# Reading an antibody interface on an HTH arsR-type domain

The surface this antibody covers combines strands, loops and helices, with charged side chains beside hydrophobic ones. It belongs to an HTH arsR-type domain-containing protein from unclassified Theionarchaea. All structures and outcomes here come from computation, and none from experiment.

Target: MEESVTKELGNLFSSKSKLSNPVRLGIMILLKRKNKMIFSEIQKVLGLTSGNLNSHLTHLERCGYISVRKVLVSEGPRTIVEITPEGEEELKSYLSRLKVGLLYKES

Starting antibody Fv: VH: EVQLQQSGPELVKPGASVKISCKASGYTFTNDYVNWVKQSHGKSLEWIGNIDLEFNLISYNQKFKGKATLTVDKSSTTAYMELRSLTSEDSAVYYCTRSKSRYYGNAYWGQGTTLTVSS VL: DIVMTQSHKFMSTSVGDRVSITCKASQDIGLRLAWYQQKPGQSPKLLIYSAKRRHTGVPDRFTGSGSGTDFTFTISSVQAEDLAVYYCQQGYGDTYTFGGGTKLEIK

Here is the predicted structure of the unmutated complex.
């Protein structure tokens, strides 16, 4: 049990998990709740510069966890960011590993 | 429970227009996609177009551009499809559907509206 | 336009058999594939999305597999109530297209 929890925490913070970055985790949590958002909304909520947000979105899109599309709405052009089923599953998996660490009991 | 209730069957003459309604109940009508699908008798399904309800973005299958007009009334939770310049080739069952996103498939389907265009 | 081809319009099987229905896309669509069941006189019902993910409430006997251009829908042990037409549908681009359908007849 204690070995299993330690292994899961190690996997959680490994370089293989793209959600170990707190900004990318925050983006995914926000998109899980809202399904899709405009770029500027994400920027405002998380307090990010455009360049910083672009970098993280490019990373997440390359992983297949989000899609990014440019559209024309009534107020002008917008960039829409939408979570994919693959991204939702990866977020669920990551959060489950985090929960295992939080439920650890000392005997 | 999520339900999509479509307007009843229509029998119309060639050249007329018809407006089919699709009323949603049982959830929020503001942040998903409303799709319209045609099924001619004994044939496959054809996607007509959709509305992204959050951003009011409308997309059409090119085959139906100029034939179909999609609108929504959010206050009544009702989507509409108008078909113009009707011919016998427009005779079909028409479905409205709802999906969470472009990637999750159409989980909710109306009961269908039968349109018969007869001279 | 992305053409979706279901090579078999009809398939005949018996209760308890395993049956597989195929669908081919005219271009790489990744995992953007859904499967629908339409029983006589009813609206289509979503069974599978994202190529292999079961929609809520869909029995375990229904599975999907594949990616890219070649997709398979499998019923592991056919039941009498599985008499239906099965459609694949791509959701890759801004448009959607359906396959021609495969009617499953049960002896």
């Amino acid at each position: 049990m204690e070995e299993s929890v330690t292994k899961e925490l190690g996997n959680l913070f490994s370089s293989k998990s793209k959600l170990s970055n707190p900004v990318r985790l925050g983006i995914m949590i926000l998109l899980k709740r809202k399904n899709k958002m405009i770029f500027s909304e994400i920027q405002k909520v998380l307090g990010l510069t455009s360049g910083n947000l672009n970098s993280h979105l490019t990373h997440l899109e390359r992983c297949g966890y989000i899609s990014v599309r440019k559209v024309l709405v009534s107020e002008g052009p917008r960039t829409i960011v939408e979570i994919t089923p693959e991204g939702e599953e990866e977020l669920k998996s990551y959060l489950s590993r985090l929960k295992v660490g939080l439920l650890y009991k000392e005997s | 429970e999520v339900q999509l209730q479509q307007s009843g069957p229509e029998l119309v003459k060639p050249g007329a227009s018809v407006k089919i309604s699709c009323k949603a109940s049982g959830y929020t009508f503001t942040n998903d996609y409303v799709n319209w699908v045609k099924q001619s008798h004994g044939k496959s399904l054809e996607w007509i177009g959709n509305i992204d309800l959050e951003f009011n973005l409308i997309s059409y299958n090119q085959k139906f551009k100029g034939k179909a007009t999609l609108t929504v009334d959010k206050s009544s939770t009702t989507a509409y499809m108008e078909l113009r310049s009707l011919t016998s080739e427009d005779s079909a069952v028409y479905y409205c559907t709802r999906s969470k996103s472009r990637y999750y498939g159409n989980a909710y389907w109306g009961q269908g509206t039968t349109l018969t265009v007869s001279s | 336009d992305i053409v979706m081809t279901q090579s078999h319009k009809f398939m005949s099987t018996s209760v308890g058999d395993r049956v597989s229905i195929t669908c081919k896309a005219s271009q790489d669509i990744g995992l953007r594939l859904a499967w629908y069941q339409q029983k006589p006189g009813q609206s289509p019902k979503l069974l599978i999305y994202s190529a292999k993910r079961r929609h809520t409430g869909v029995p375990d006997r229904f599975t999907g597999s594949g990616s890219g251009t070649d997709f398979t829908f499998t019923i592991s042990s056919v039941q009498a109530e599985d008499l239906a037409v099965y459609y694949c549908q791509q959701g890759y681009g801004d448009t959607y297209t359906f396959g021609g359908g495969t009617k499953l007849e049960i002896k």

Numbering is sequential along each chain. Binder residues are marked heavy-chain or light-chain; all others are the target's. Each design modifies the running best, initially the starting antibody.

## Heavy-chain p.Ser101Thr + light-chain p.Ser50Gly

Heavy-chain Ser101 grazes Asn35 and Glu82, while light-chain Ser50 touches Pro85 and hydrogen-bonds to Glu86. What happens when one grows and the other shrinks?

Prediction: The design ranks about level. Threonine rests against Asn35 and glycine gives up the hydrogen bond, which may be dispensable.

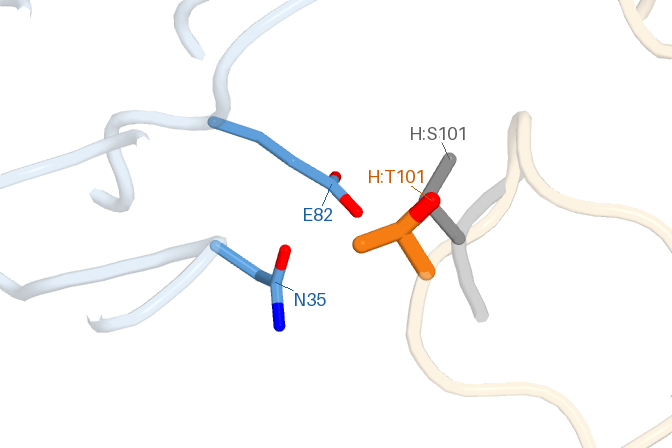
Heavy-chain p.Ser101Thr near Asn35 and Glu82, with the old side chain gray, the new orange and target residues blue. Here and below, any dashes link polar atoms that lie close in one sampled model; the text follows the consensus of the predictions, so the two can differ.

## Heavy-chain p.Tyr33Leu + light-chain p.Arg32Ile

Heavy-chain Tyr33 hydrogen-bonds to Arg69, and light-chain Arg32 forms a salt bridge with Glu86. Can aliphatic side chains stand in?

Prediction: Predicted binding is essentially unchanged. Neither replacement keeps a steady contact, suggesting these polar links contribute little overall.

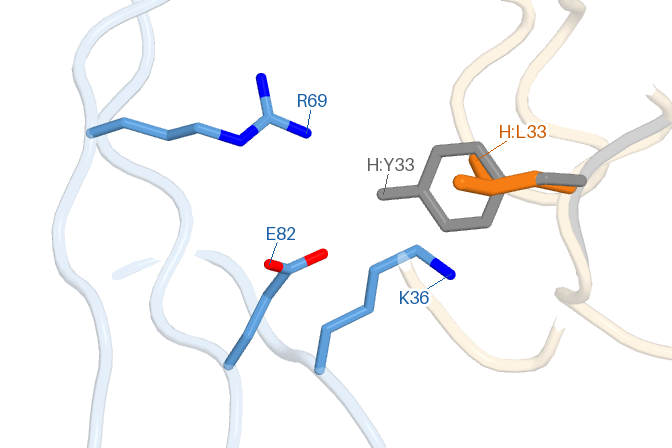
Heavy-chain p.Tyr33Leu near Lys36, Arg69 and Glu82.

## Heavy-chain p.Arg102Asp + light-chain p.Leu31Ala

Heavy-chain Arg102 lies against the similarly charged Arg69; light-chain Leu31 touches Glu86. What follows from reversing the charge and trimming the leucine?

Prediction: The design ranks far lower. Both positions disengage, and neighboring contacts with Ser67, Glu82 and Glu86 disappear. Lost packing may outweigh any relief from repulsion.

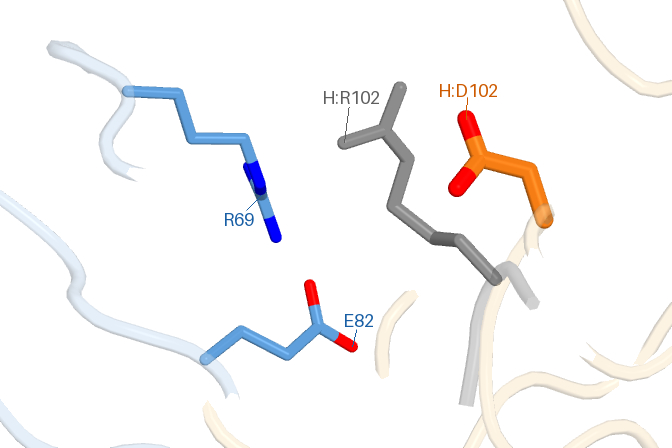
Heavy-chain p.Arg102Asp near Arg69 and Glu82.

## Heavy-chain p.Tyr104Arg + light-chain p.Arg32Lys

Heavy-chain Tyr104 covers Pro85 and hydrogen-bonds to Glu88; light-chain Arg32 pairs with Glu86. How do arginine and lysine fare here?

Prediction: The ranking barely moves. Arginine keeps Pro85 and bridges to Glu88, but heavy-chain Lys100 loses that partner, perhaps an even trade. The new lysine makes no steady contact.

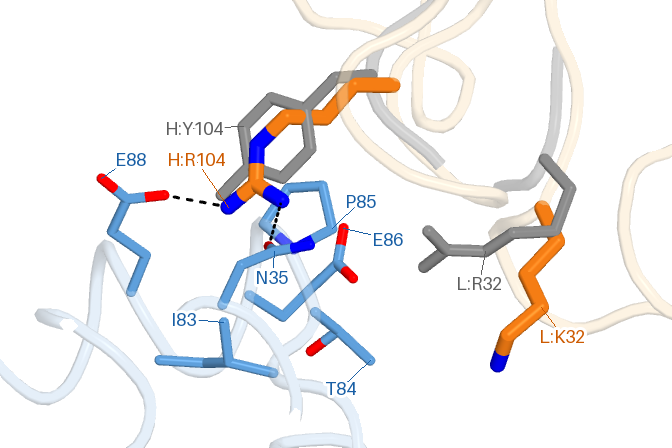
Heavy-chain p.Tyr104Arg + light-chain p.Arg32Lys near Pro85, Glu86 and Glu88.

## Heavy-chain p.Tyr104Trp + light-chain p.Ser50Asp

Heavy-chain Tyr104 and light-chain Ser50 flank Pro85, hydrogen-bonding to Glu88 and Glu86 respectively. What do a larger ring and an acid bring?

Prediction: The pair is computed to be neutral. Tryptophan spreads over Thr84, Pro85 and Glu88, possibly offsetting the aspartate's repulsion from Glu86.

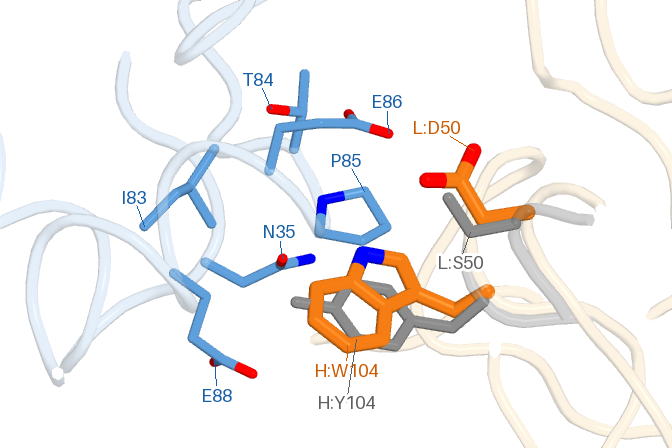
Heavy-chain p.Tyr104Trp + light-chain p.Ser50Asp near Thr84, Pro85, Glu86 and Glu88.

## Heavy-chain p.Glu54Trp + light-chain p.Arg32Phe

Heavy-chain Glu54 forms a salt bridge with Lys36, as light-chain Arg32 does with Glu86. Can aromatic rings take over?

Prediction: The pair is expected to hurt. Neither ring finds a steady partner. Other replacements of light-chain Arg32 are tolerated, so suspicion leans toward the tryptophan.

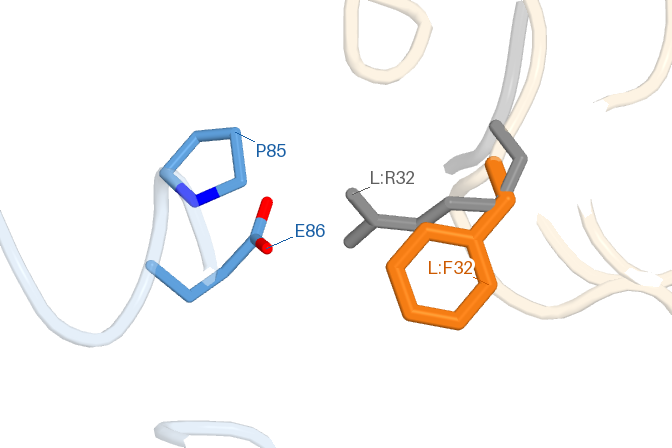
Light-chain p.Arg32Phe near Pro85 and Glu86.

## Heavy-chain p.Lys100Gly + light-chain p.Leu31Ile

Heavy-chain Lys100 lies along Asn35 and pairs with Glu88; light-chain Leu31 touches Glu86. What if one side chain goes and the other branches differently?

Prediction: Predicted binding is reduced. Isoleucine still reaches Glu86, but glycine retains only a backbone hydrogen bond to Asn35. The lysine's contacts also vanish in neutral designs, so added loop flexibility may matter.

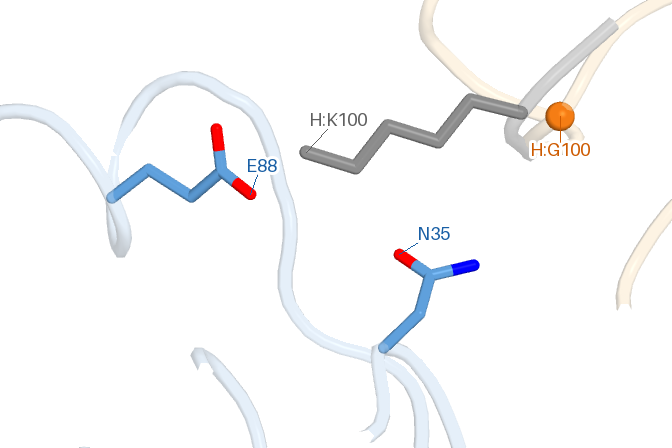
Heavy-chain p.Lys100Gly near Asn35 and Glu88.

## Heavy-chain p.Asn31Met + heavy-chain p.Phe55Ala

The backbone of heavy-chain Asn31 hydrogen-bonds to Lys36, and heavy-chain Phe55 nestles against Lys36, Ile38 and Ile80. Will methionine and alanine serve?

Prediction: The pair is computed to be strongly unfavorable. Both merely brush the target. Uncovering the hydrophobic patch is a likely cost, though the lost hydrogen bond may contribute.

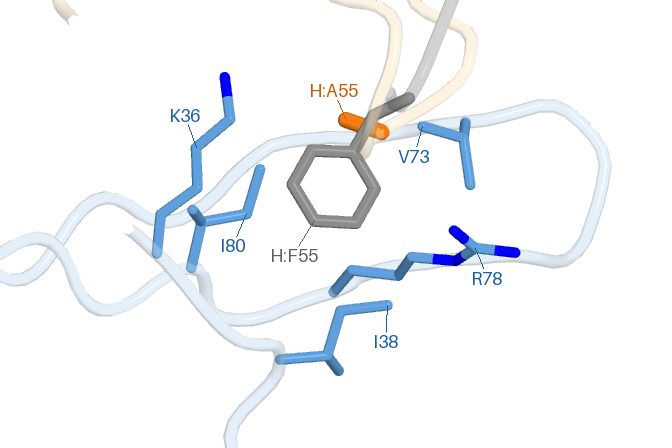
Heavy-chain p.Phe55Ala near Lys36, Ile38 and Ile80.

## Light-chain p.Ser50Thr + light-chain p.Arg53Lys

Light-chain Ser50 and Arg53 both touch Pro85, bonding to Glu86 and Glu89 respectively. Do conservative substitutions matter here?

Prediction: The design ranks much the same. Threonine keeps only Pro85. Lysine pairs with Glu88 and Glu89 but leaves Pro85 and approaches Lys92, so gains and losses plausibly cancel.

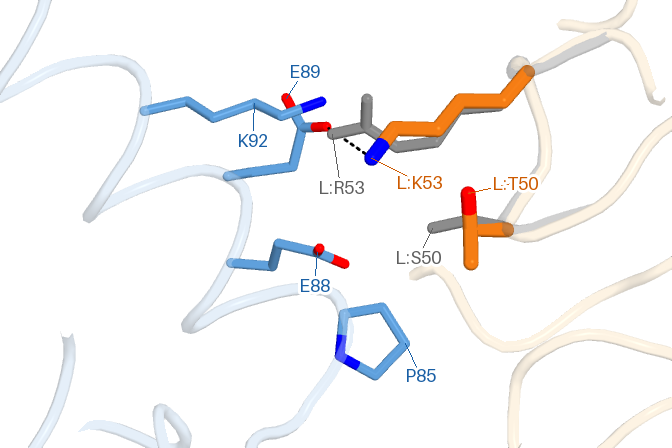
Light-chain p.Ser50Thr + light-chain p.Arg53Lys near Pro85, Glu88, Glu89 and Lys92, with the old binder overlaid on the new pose.

## Heavy-chain p.Tyr33Arg + heavy-chain p.Tyr103Gly

Heavy-chain Tyr33 bonds to Arg69, while heavy-chain Tyr103 hydrogen-bonds to Ser67 and covers Glu82, Thr84 and Pro85. What comes of replacing both tyrosines?

Prediction: The design ranks lower. Arginine pairs with Glu82 but sits near the positive Lys36 and Arg69, and glycine scarcely reaches Pro85. Repulsion and lost packing could both contribute.

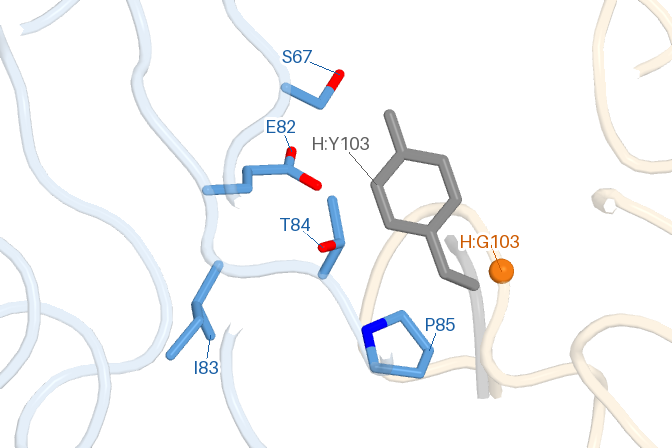
Heavy-chain p.Tyr103Gly near Ser67, Glu82, Thr84 and Pro85.

## Heavy-chain p.Tyr103His + light-chain p.Arg53Phe

Heavy-chain Tyr103 spans Ser67 to Pro85; light-chain Arg53 touches Pro85 and pairs with Glu89. How do a smaller ring and an uncharged one fare?

Prediction: Predicted binding is improved, and this becomes the running best. Histidine keeps Ser67, Thr84 and Pro85, while phenylalanine lies across Pro85, Glu86 and Glu89. Broader packing may outweigh the lost salt bridge, though neither substitution is tested alone.

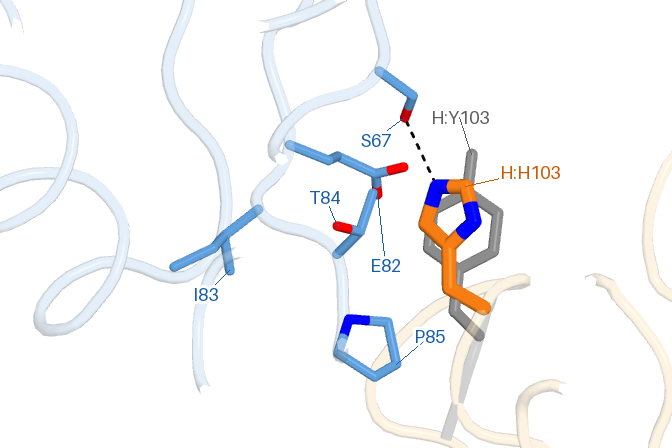
Heavy-chain p.Tyr103His near Ser67, Glu82, Thr84 and Pro85.

## Heavy-chain p.Glu54Trp + heavy-chain p.Tyr104Ser

Heavy-chain Glu54 now rests against Lys36, and heavy-chain Tyr104 engages Thr84, Pro85 and Glu88. What if one gains a ring and the other loses one?

Prediction: These substitutions are expected to hurt. Tryptophan touches Lys36, but serine only grazes Pro85. Both designs carrying this tryptophan rank lower, so serine need not be responsible.

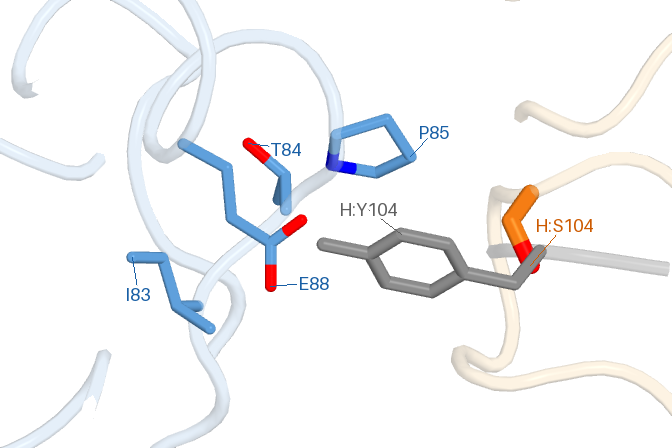
Heavy-chain p.Tyr104Ser near Thr84, Pro85 and Glu88.

## Heavy-chain p.Lys100Arg + heavy-chain p.His103Phe

Heavy-chain Lys100 contacts Asn35 and Glu88; heavy-chain His103 contacts Ser67, Thr84 and Pro85. Are another base and another ring equivalent?

Prediction: The exchange is computed to be neutral. Arginine keeps both partners, and phenylalanine trades the Ser67 hydrogen bond for wider packing, apparently an adequate replacement.

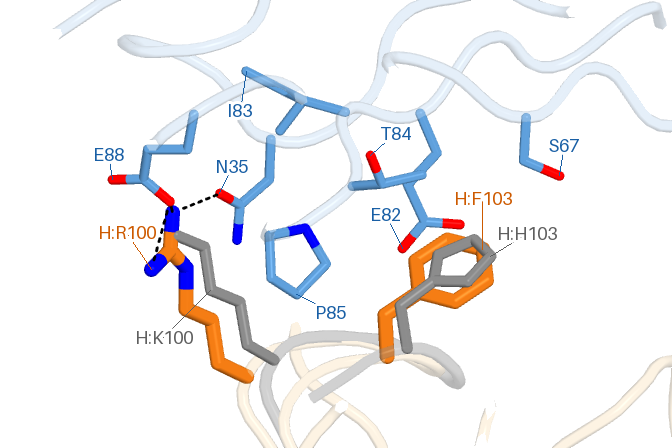
Heavy-chain p.Lys100Arg + heavy-chain p.His103Phe near Asn35, Ser67, Pro85 and Glu88.

## Heavy-chain p.Phe55Leu + light-chain p.Phe53Ser

Heavy-chain Phe55 covers Lys36, Ile38 and Ile80; light-chain Phe53 covers Pro85, Glu86 and Glu89. Can smaller side chains do their work?

Prediction: Predicted binding is reduced. Leucine misses Ile38 and serine loses steady contact, suggesting that ring-sized coverage matters at one or both sites.

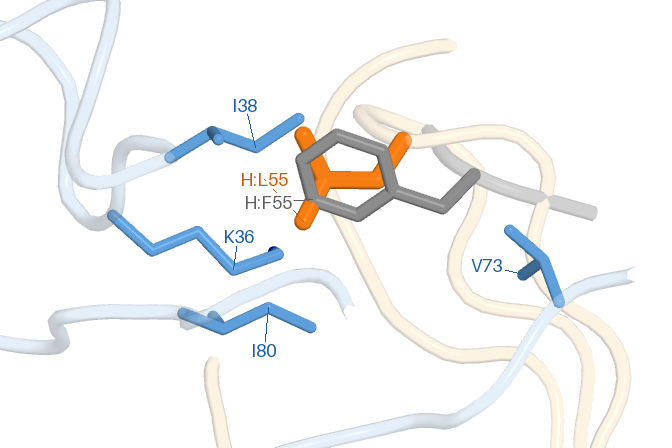
Heavy-chain p.Phe55Leu near Lys36, Ile38 and Ile80.

## Heavy-chain p.Arg102Glu + heavy-chain p.His103Asn

Heavy-chain Arg102 touches Arg69 and now pairs with Glu82, beside heavy-chain His103 on Ser67, Thr84 and Pro85. What do an acid and an amide offer?

Prediction: The design ranks lower. Glutamate sits near Glu82 and probably repels it, while asparagine keeps the Ser67 hydrogen bond without the packing.

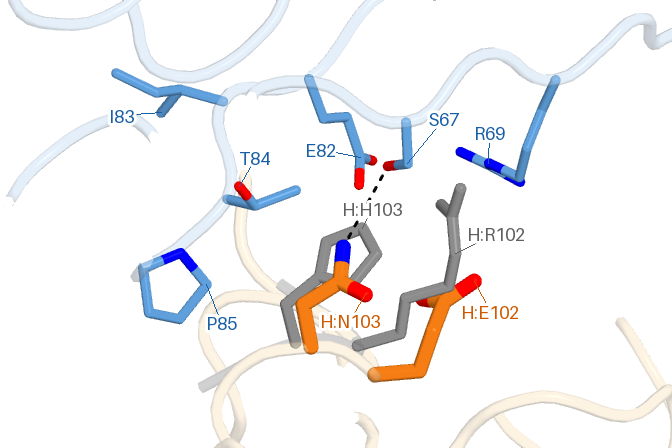
Heavy-chain p.Arg102Glu + heavy-chain p.His103Asn near Ser67, Arg69, Glu82 and Pro85.

## Heavy-chain p.Tyr104Asp + light-chain p.Tyr49Lys

Heavy-chain Tyr104 engages Thr84, Pro85 and Glu88, and light-chain Tyr49, in the framework, touches Pro85. What happens when both become charged?

Prediction: Predicted binding is about unchanged, although both largely let go. New heavy-chain hydrogen bonds to Lys36 and Glu82 might compensate, but the contacts offer no clear explanation.

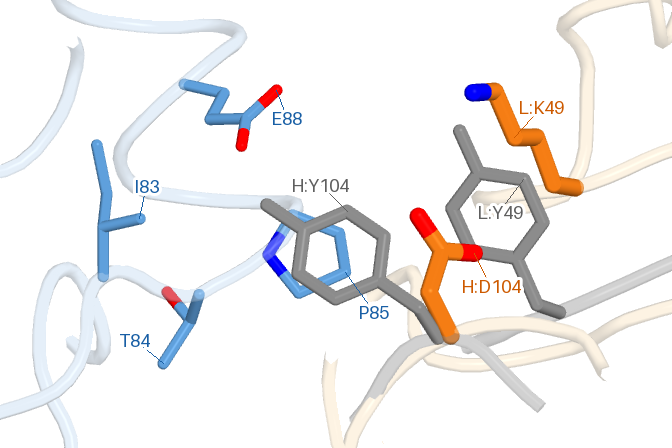
Heavy-chain p.Tyr104Asp + light-chain p.Tyr49Lys near Thr84, Pro85 and Glu88.

## Heavy-chain p.Phe55Tyr + light-chain p.Ser50Met

Heavy-chain Phe55 sits on Lys36, Ile38 and Ile80, and light-chain Ser50 contacts Pro85 and Glu86. What does enlarging both do?

Prediction: The design ranks far lower. Tyrosine adds a hydrogen bond to Glu41, methionine keeps only Pro85, and heavy-chain contacts with Arg69 and Thr84 are lost nearby. Extra bulk may shift the fit, but the cause is uncertain.

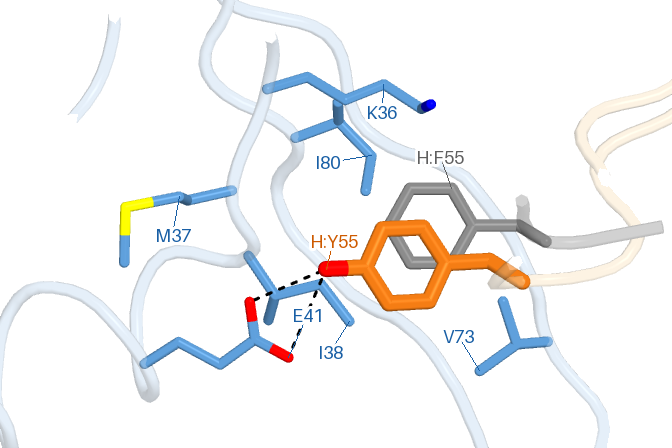
Heavy-chain p.Phe55Tyr near Lys36, Ile38, Glu41 and Ile80.

## Heavy-chain p.Asp52Ala + light-chain p.Lys52Arg

Heavy-chain Asp52 forms salt bridges with Lys36 and Arg69; light-chain Lys52 has no steady partner. What follows from removing the acid and swapping the base?

Prediction: The pair is expected to help and becomes the running best. Alanine barely reaches Lys36 and arginine makes no steady contact, yet heavy-chain Asn31 gains hydrogen bonds to Lys34, Asn35 and Lys36. Removing the acid may let that loop settle closer, though the substitutions are not separated.

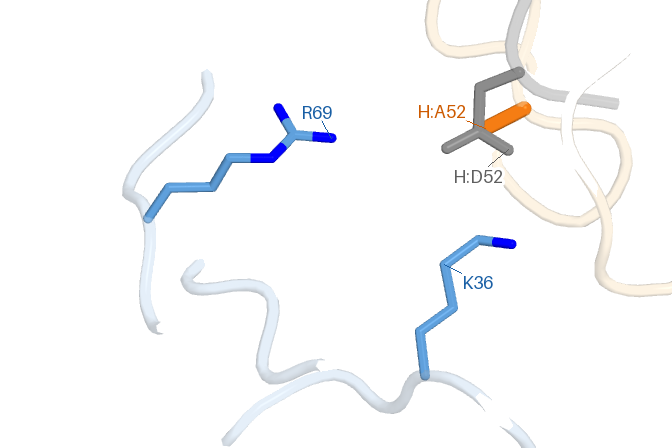
Heavy-chain p.Asp52Ala near Lys36 and Arg69.

## The resulting antibody

The overall best carries heavy-chain p.Asp52Ala + p.Tyr103His and light-chain p.Lys52Arg + p.Arg53Phe. It ranks far higher than the start, with a confidently predicted interface.

Final sequence: VH: EVQLQQSGPELVKPGASVKISCKASGYTFTNDYVNWVKQSHGKSLEWIGNIALEFNLISYNQKFKGKATLTVDKSSTTAYMELRSLTSEDSAVYYCTRSKSRHYGNAYWGQGTTLTVSS VL: DIVMTQSHKFMSTSVGDRVSITCKASQDIGLRLAWYQQKPGQSPKLLIYSARFRHTGVPDRFTGSGSGTDFTFTISSVQAEDLAVYYCQQGYGDTYTFGGGTKLEIK

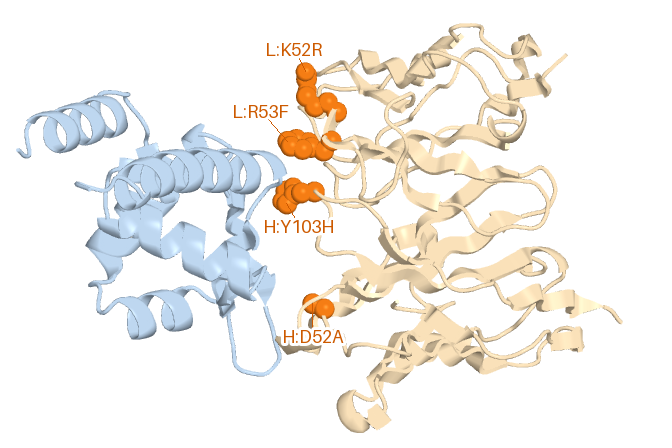
The final complex, with the target pale blue, the binder pale orange and side chains differing from the start as orange spheres.

## What this target wants

The predictions favor packing on two patches. Over Lys36, Ile38 and Ile80, they prefer heavy-chain Phe55, with heavy-chain Asn31 hydrogen-bonding alongside. Around Pro85, they prefer a ring at heavy-chain 103 and phenylalanine at light-chain 53. A long basic residue at heavy-chain 100 suits Asn35 and Glu88.

Salt bridges appear negotiable: the best design lacks those of heavy-chain Asp52 and light-chain Arg53. Heavy-chain 104 and light-chain 32 tolerate varied side chains.

With the caution that every substitution comes paired, the predictions argue against acids at heavy-chain 102, glycine at heavy-chain 100 or 103, tryptophan at heavy-chain 54, and alanine, leucine or tyrosine at heavy-chain 55.